Interface substitutions in a minibinder against a GyrI-like protein

The starting design is a 94-residue minibinder that rests its second and third helices, with nearby loops, against a GyrI-like small molecule binding domain-containing protein from Actinomycetaceae.

Target: MGFLRAEFGCTRYYEYQVGVGPEEAVRRAAAFWHALDCEVADYNMDSRLRELGYTGTEVLGGGGSEATFQNDLLELLPLGLVLLFSRKIRLSNPGPFQVGIAAPLDGPYPDRTTLVCFHATWIVHEKGFISPREYTELQMIALGEELGRQGVLLENPHRFTQRTLPRDNPLRVFNWYRIRRAAVEGS

Starting design: MSFEDLLVTEKEIADLRKQLPDLSEDDARDLLQDAKFFSGGGPITPMSFIFAAFEIFAIDPSPSDSPEKIEDLKKILKGDPELLAMLEEFVKML

Predicted starting complex, target first:
């Protein structure tokens, strides 16, 4: 039951109104994830996003030795039975993930930014005993708390789905994947 | 998986809308695109289509706004008993 709730459903986007410029907003979010032992991707998302009116990056995390080791066990056991294990395990040993971080360059105010973070790892491309989705969502909530502690969060964070985005928006699932693939291949 | 494996043809859109006539052209295109993505560029399965439907119709099992959206999706899927059955199996597991 917990696995399906953790992995099943739409991509969850978190929107933060941040009282700094867009590049600084992205840097603060990336620093938050870096403090959680995530790495900023070495492929250049930012240059491609800027052509589309955004600045941003990805961070990569999860997939520690215990999470990777347990993936081999999934092939030996019924998936549903193994993946119903405790929420504590899912939150302490998340499988590999990417989180997208982006902000539009053009807002109505130069020192106010609509920052967005979202779980940019989709299940069909991941083998994982231990889903990272619930972990990343909880950390996106914690990012809002951290931005508040820093004194730069202007409103409570807002959660949304890709259906509210225009089909050509870079943050749509398919468009973000295209941008990632182009950035990876260009590096 | 190449980018071309994820492209959706007008014939695929028309065939899907013939089967599921309540779908708009835009929703059919989005569903096919995401279903191909969730299939890794391979053939679309009932499972990958239902994942795409949850994505496109913004169905999130947590919070609990799913029951109304799931009933709406059942109406859309009436033309495809296999997809409807897959959705009903997933609902039991939620």
């Amino acid at each position: 039951m917990g696995f399906l709730r953790a992995e099943f459903g739409c991509t969850r986007y978190y929107e933060y109104q941040v009282g700094v410029g867009p590049e600084e907003a992205v840097r603060r979010a990336a620093a938050f994830w870096h403090a959680l032992d995530c790495e900023v991707a070495d492929y250049n998302m930012d240059s491609r996003l800027r052509e589309l009116g955004y600045t941003g990056t990805e961070v990569l995390g999860g997939g520690g030795s215990e999470a990777t080791f347990q993936n081999d066990l999934l092939e030996l056991l019924p998936l549903g039975l193994v993946l119903l294990f405790s929420r504590k395990i899912r939150l302490s040993n998340p499988g590999p993930f990417q989180v997208g971080i982006a902000a539009p360059l053009d807002g109505p105010y130069p020192d106010r930014t609509t920052l967005v973070c979202f779980h940019a790892t989709w299940i069909v491309h991941e083998k994982g005993f231990i889903s990272p989705r619930e972990y990343t969502e909880l950390q996106m909530i914690a990012l809002g708390e951290e931005l508040g502690r820093q004194g730069v969060l202007l409103e409570n964070p807002h959660r949304f789905t890709q259906r509210t985005l225009p089909r050509d928006n870079p943050l749509r699932v398919f468009n973000w994947y295209r941008i990632r693939r182009a950035a990876v291949e260009g590096s | 998986m190449s980018f071309e494996d994820l492209l959706v043809t007008e014939k695929e859109i028309a065939d899907l809308r013939k089967q599921l006539p309540d779908l708009s052209e835009d929703d059919a295109r989005d569903l096919l695109q995401d279903a191909k993505f969730f299939s890794g560029g391979g053939p679309i399965t009932p499972m990958s289509f239902i994942f795409a439907a949850f994505e496109i119709f913004a169905i999130d099992p947590s919070p609990s706004d799913s029951p109304e959206k799931i009933e709406d999706l059942k109406k859309i899927l009436k033309g495809d008993p296999e997809l409807l059955a897959m959705l009903e199996e997933f609902v039991k597991m939620l």

Binder F51, F54 and F90 gather around target F8, while binder F37 and F38 cover target W122. The binder's D26, D27, D30 and D60 pair with target arginines, and its E55 hydrogen-bonds to target T11 and Q162. All structures and changes in binding described here are computational predictions, unconfirmed by measurement. Each round modifies the baseline, the best design so far.

Round 1. Together, F3→Y and D30→K are predicted to diminish binding sharply. In the baseline, F3 lies against target F174 and R178, and D30, in helix 2, forms salt bridges with target R167 and R172. The variant cannot be placed reliably. Repulsion between lysine and those arginines is a plausible cause, although the tyrosine may contribute.

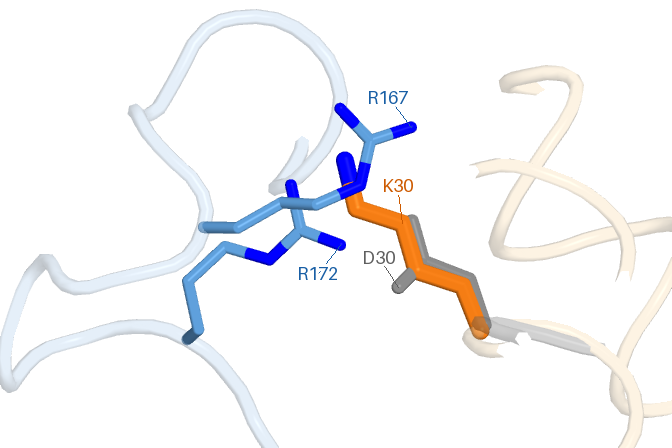
D30→K near target R167 and R172, with the variant laid onto the earlier pose, the old side chain gray, the new one orange and target residues blue. Only one of the repeated predictions is pictured each time, with dashes for its possible hydrogen bonds; the text follows the consensus of the predictions, so the two can differ.

Round 2. The pair M1→E and F57→W is predicted to diminish binding. The terminal M1 originally touches target Y177, and F57, in helix 3, leans on target R163. With no dependable model of the new complex, the effects of added charge and added bulk remain unresolved.

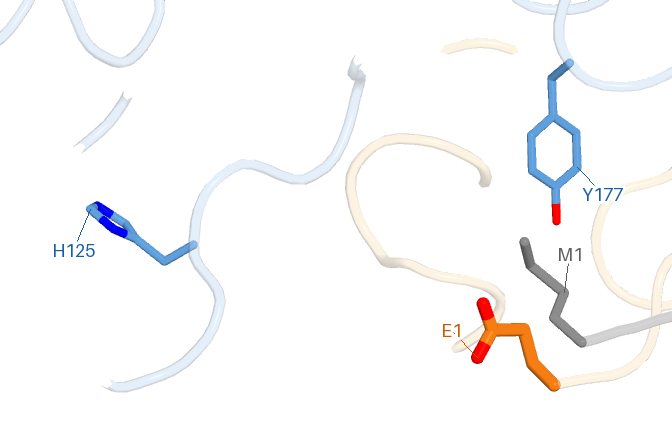
M1→E with target H125 and Y177.

Round 3. Combining F3→D with I56→V is predicted to boost binding, and both enter the baseline. In the N-terminal loop, position 3 trades packing against target F174 and R178 for a salt bridge with R178. Position 56, in helix 3, keeps its backbone hydrogen bond to target R163. The charge pairing may outweigh losses elsewhere, including E55's bond to target Q162, but neither substitution is tested alone.

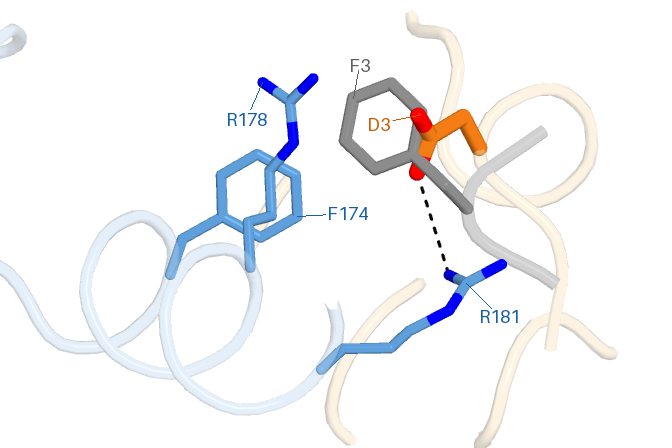
F3→D with target F174, R178 and R181.

Round 4. On its own, E55→L is predicted to diminish binding greatly. The glutamate, in helix 3, fits against target C10 and T11 and hydrogen-bonds to the latter's backbone and side chain. No trustworthy arrangement emerges for leucine, which cannot make these bonds and whose shorter, branched shape may also fit poorly.

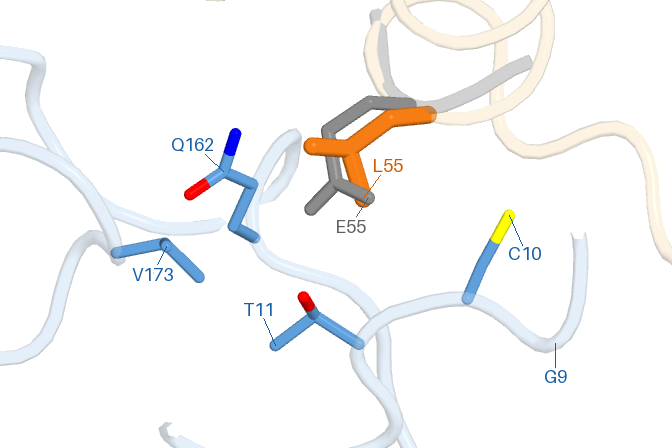
E55→L with target G9, C10, T11, Q162 and V173.

Round 5. A58→K is predicted to diminish binding severely. The alanine, just past helix 3, nestles against target T161 and R163. The variant's placement is uncertain, but a long, positive side chain would probably crowd this site and repel the arginine.

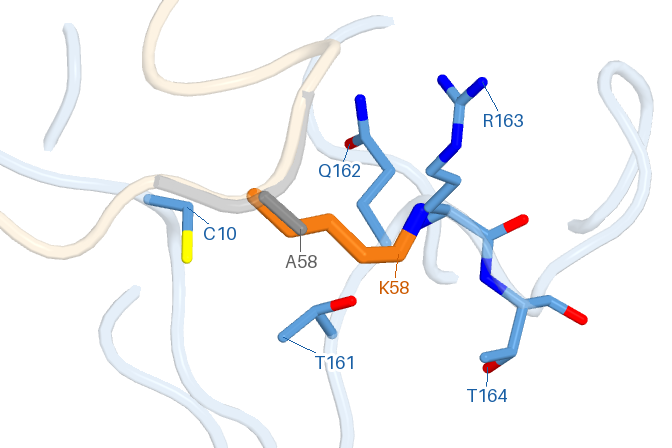
A58→K, laid onto the earlier pose, with target C10, T161, Q162, R163 and T164.

Round 6. Two helix 2 substitutions, D27→Q and R29→W, are predicted to diminish binding. Tryptophan keeps position 29 against target R167 and removes a close approach of like charges, but glutamine gives up D27's salt bridge with target R163 and finds no lasting partner. That loss may exceed any benefit from the tryptophan.

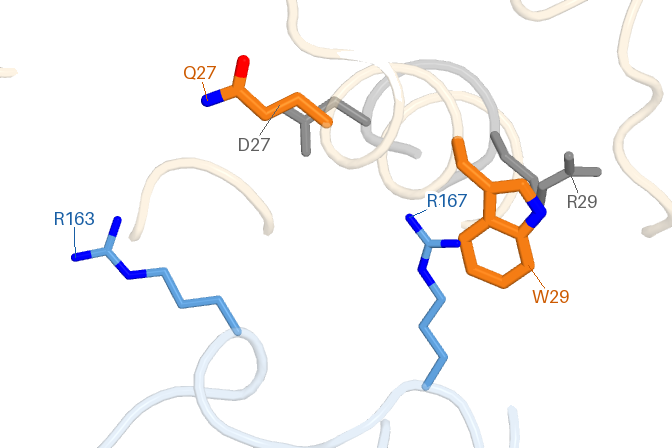
D27→Q and R29→W with target R163 and R167.

Round 7. Introducing E55→D with P61→D is predicted to diminish binding. D55 retains the hydrogen bonds to target T11, while loop position 61 leaves target F8 and G9 for a salt bridge with R159. The backbone bond between binder I59 and target C10 disappears, suggesting that the shorter acid or the loss of rigid proline unsettles the loop.

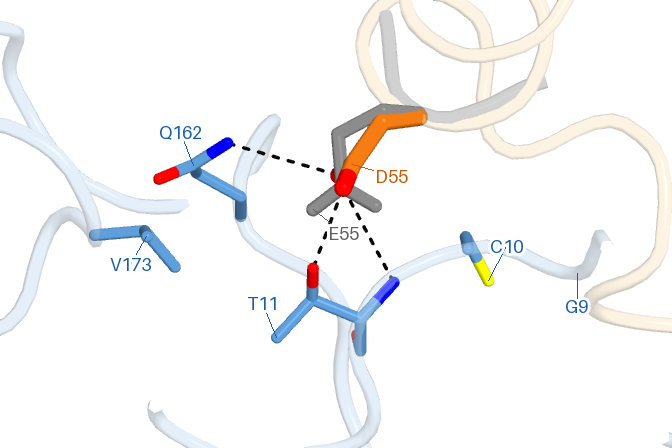
E55→D with target G9, C10, T11, Q162 and V173.

Round 8. D3→G and F51→S are jointly predicted to diminish binding. Glycine forfeits the salt bridge with target R178 and only grazes R181. In helix 3, serine loses the contacts that F51 makes with target L4 and F8. Either the missing charge or the reduced hydrophobic cover could be responsible.

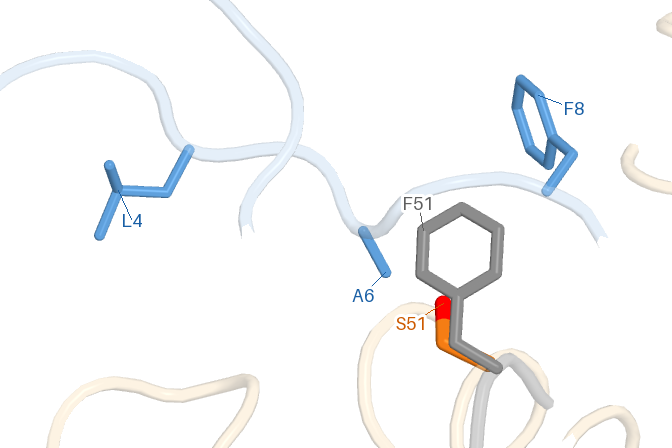
F51→S with target L4, A6 and F8.

Round 9. The single substitution P63→D is predicted to boost binding greatly and is carried forward. The loop proline has no persistent target contact, whereas aspartate forms a salt bridge with target R159. Neighbouring binder S62 also gains a hydrogen bond to target R12. An acid appears to suit these strand arginines, and removing proline may help the loop adjust to them.

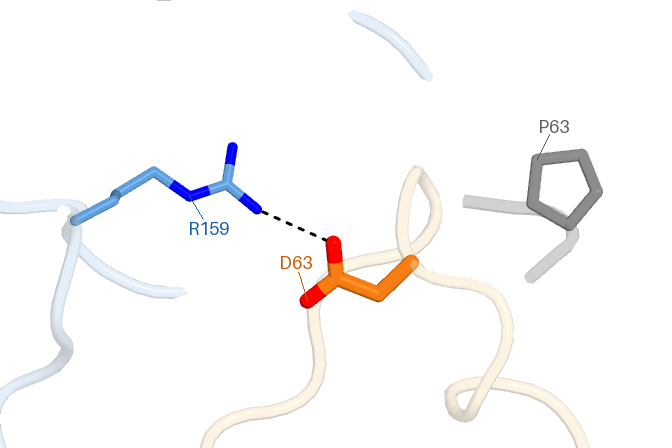
P63→D with target R159, the old binder laid onto the new pose.

Round 10. With A58→L and F90→W, binding is predicted to diminish sharply. Both enlarge residues already touching the target: A58 at T161 and R163, and F90, in helix 5, at F8. The resulting complex is too uncertain to interpret. Crowding at position 58 would agree with round 5, though the tryptophan cannot be excluded.

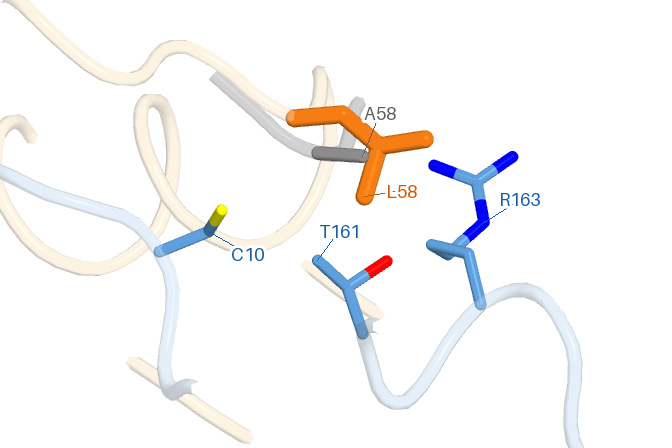
A58→L with target C10, T161 and R163.

Round 11. The adjacent substitutions F37→S and F38→W are predicted to diminish binding strongly. In helix 2, F37 spans target W122, F174 and Y177, whereas serine reaches only W122, to which it hydrogen-bonds. W38 keeps target V124 but loses W122. The new polar bond seems a poor replacement for the aromatic packing surrendered at both positions.

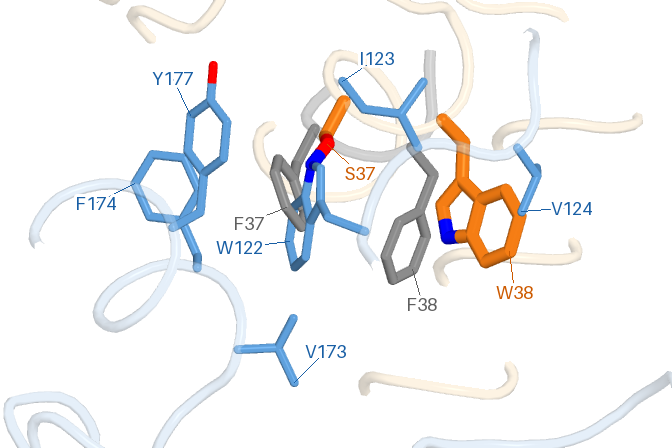
F37→S and F38→W with target W122, I123, V124, V173, F174 and Y177.

Round 12. L6→W is predicted to leave binding essentially unchanged, so the baseline keeps leucine. The larger loop residue holds on to target F174 and adds Y177, but binder M1 loses its own contact with Y177. One contact may simply replace the other.

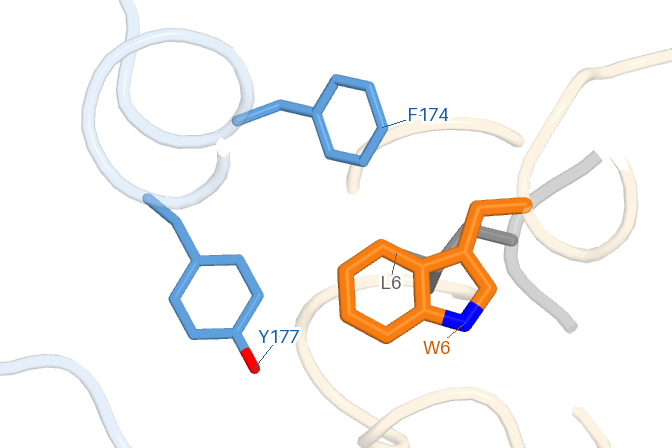
L6→W with target F174 and Y177.

Round 13. Made together, A58→D and D60→E are predicted to diminish binding. Within this loop, D58 adds a hydrogen bond to target T161, and E60 pairs with target R133 as well as R12. These gains do not explain the result. The cost may lie elsewhere, since binder S62 and D26 lose hydrogen bonds to target R12 and R167, respectively.

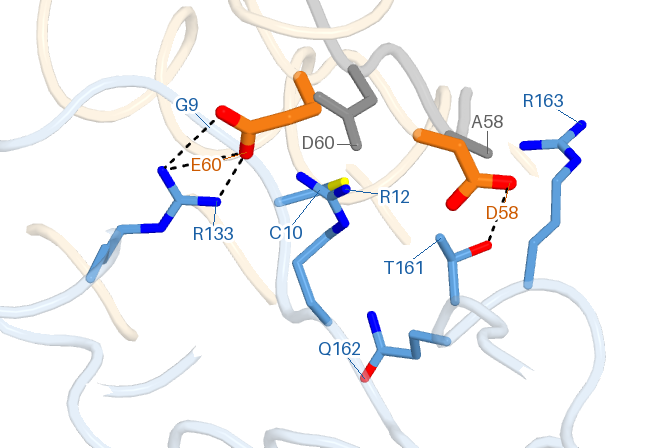
A58→D and D60→E with target residues including R12, R133, T161 and R163.

Round 14. With F37→M and E55→M, predicted binding stays about level, and neither is retained. M37 preserves the contacts with target W122, F174 and Y177 and adds V173. M55 loses the hydrogen bonds to target T11 but lies against C10, T11 and V173. Flexible hydrophobic packing may compensate, which suggests that charge at position 55 is dispensable.

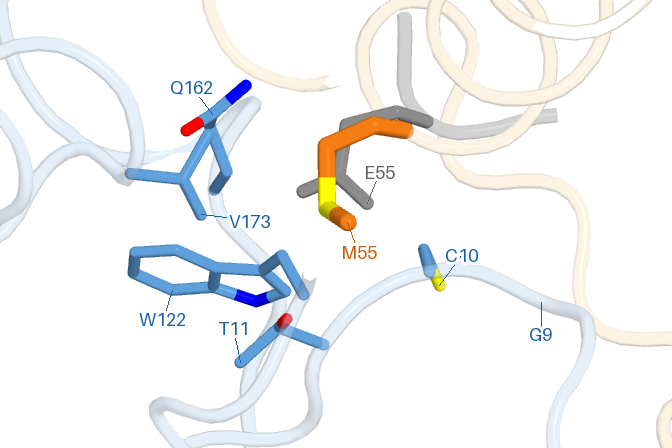
E55→M with target G9, C10, T11, W122, Q162 and V173.

Round 15. The pair E55→Q and A58→G is predicted to boost binding and joins the baseline. Glutamine keeps the hydrogen bonds to target T11 and adds one to Q162, perhaps because its amide can donate as well as accept. Glycine only brushes target T161 and R163, where alanine rests more firmly, and binder F57 regains contact with R163. Binder D3 meanwhile loses its salt bridge with target R178. The benefit cannot be assigned to either substitution alone.

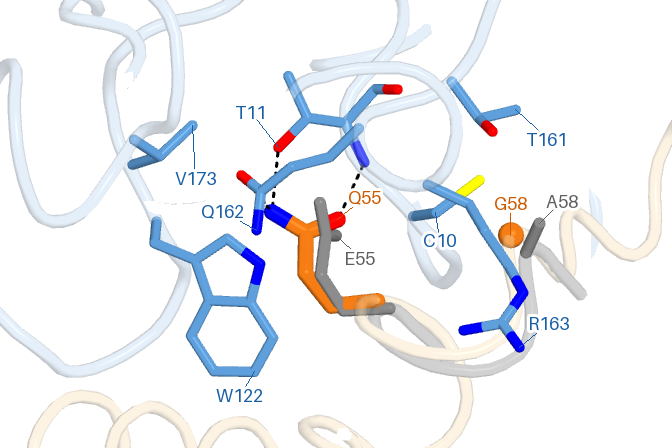
E55→Q and A58→G with target residues including T11, T161, Q162 and R163.

The best design overall carries F3→D, E55→Q, I56→V, A58→G and P63→D, and is predicted to bind far better than the start, with a confidently modelled interface.

Final design: MSDEDLLVTEKEIADLRKQLPDLSEDDARDLLQDAKFFSGGGPITPMSFIFAAFQVFGIDPSDSDSPEKIEDLKKILKGDPELLAMLEEFVKML

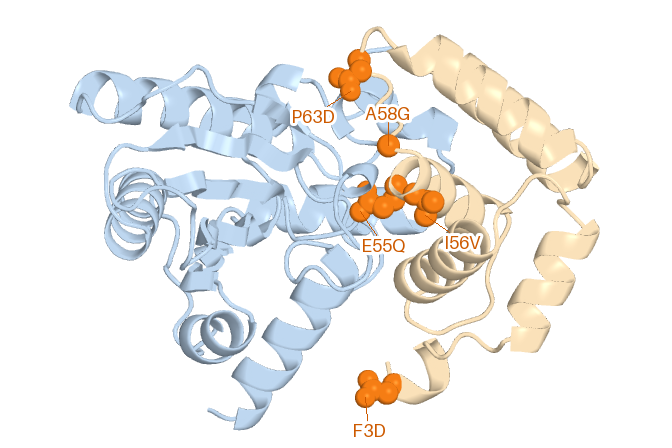
The final complex, with the target pale blue, the binder pale orange and side chains that differ from the start as orange spheres.

Against this target, the predictions favor acids facing the arginines and broad hydrophobic side chains covering the aromatic patches. Binder D26, D27 and D30 meet target R163, R167 and R172, while binder D60 and D63 serve the cluster of target R12, R133 and R159. Of these, D63 has the clearest support, as the only gain traced to a single substitution. Binder F51 and F90 cover target F8, and binder F37 and F38 cover the patch formed by target W122, F174 and Y177, with methionine apparently tolerated at position 37.

At binder position 55, the predictions favor a side chain long enough to hydrogen-bond with target T11 and Q162, with glutamine faring best when paired with glycine at 58. They argue against leucine at 55 and lysine at 58 and, less directly because the evidence comes from paired substitutions, against other residues larger than alanine at 58, serine at 37 or 51, and removal of the acids at 27 or 30.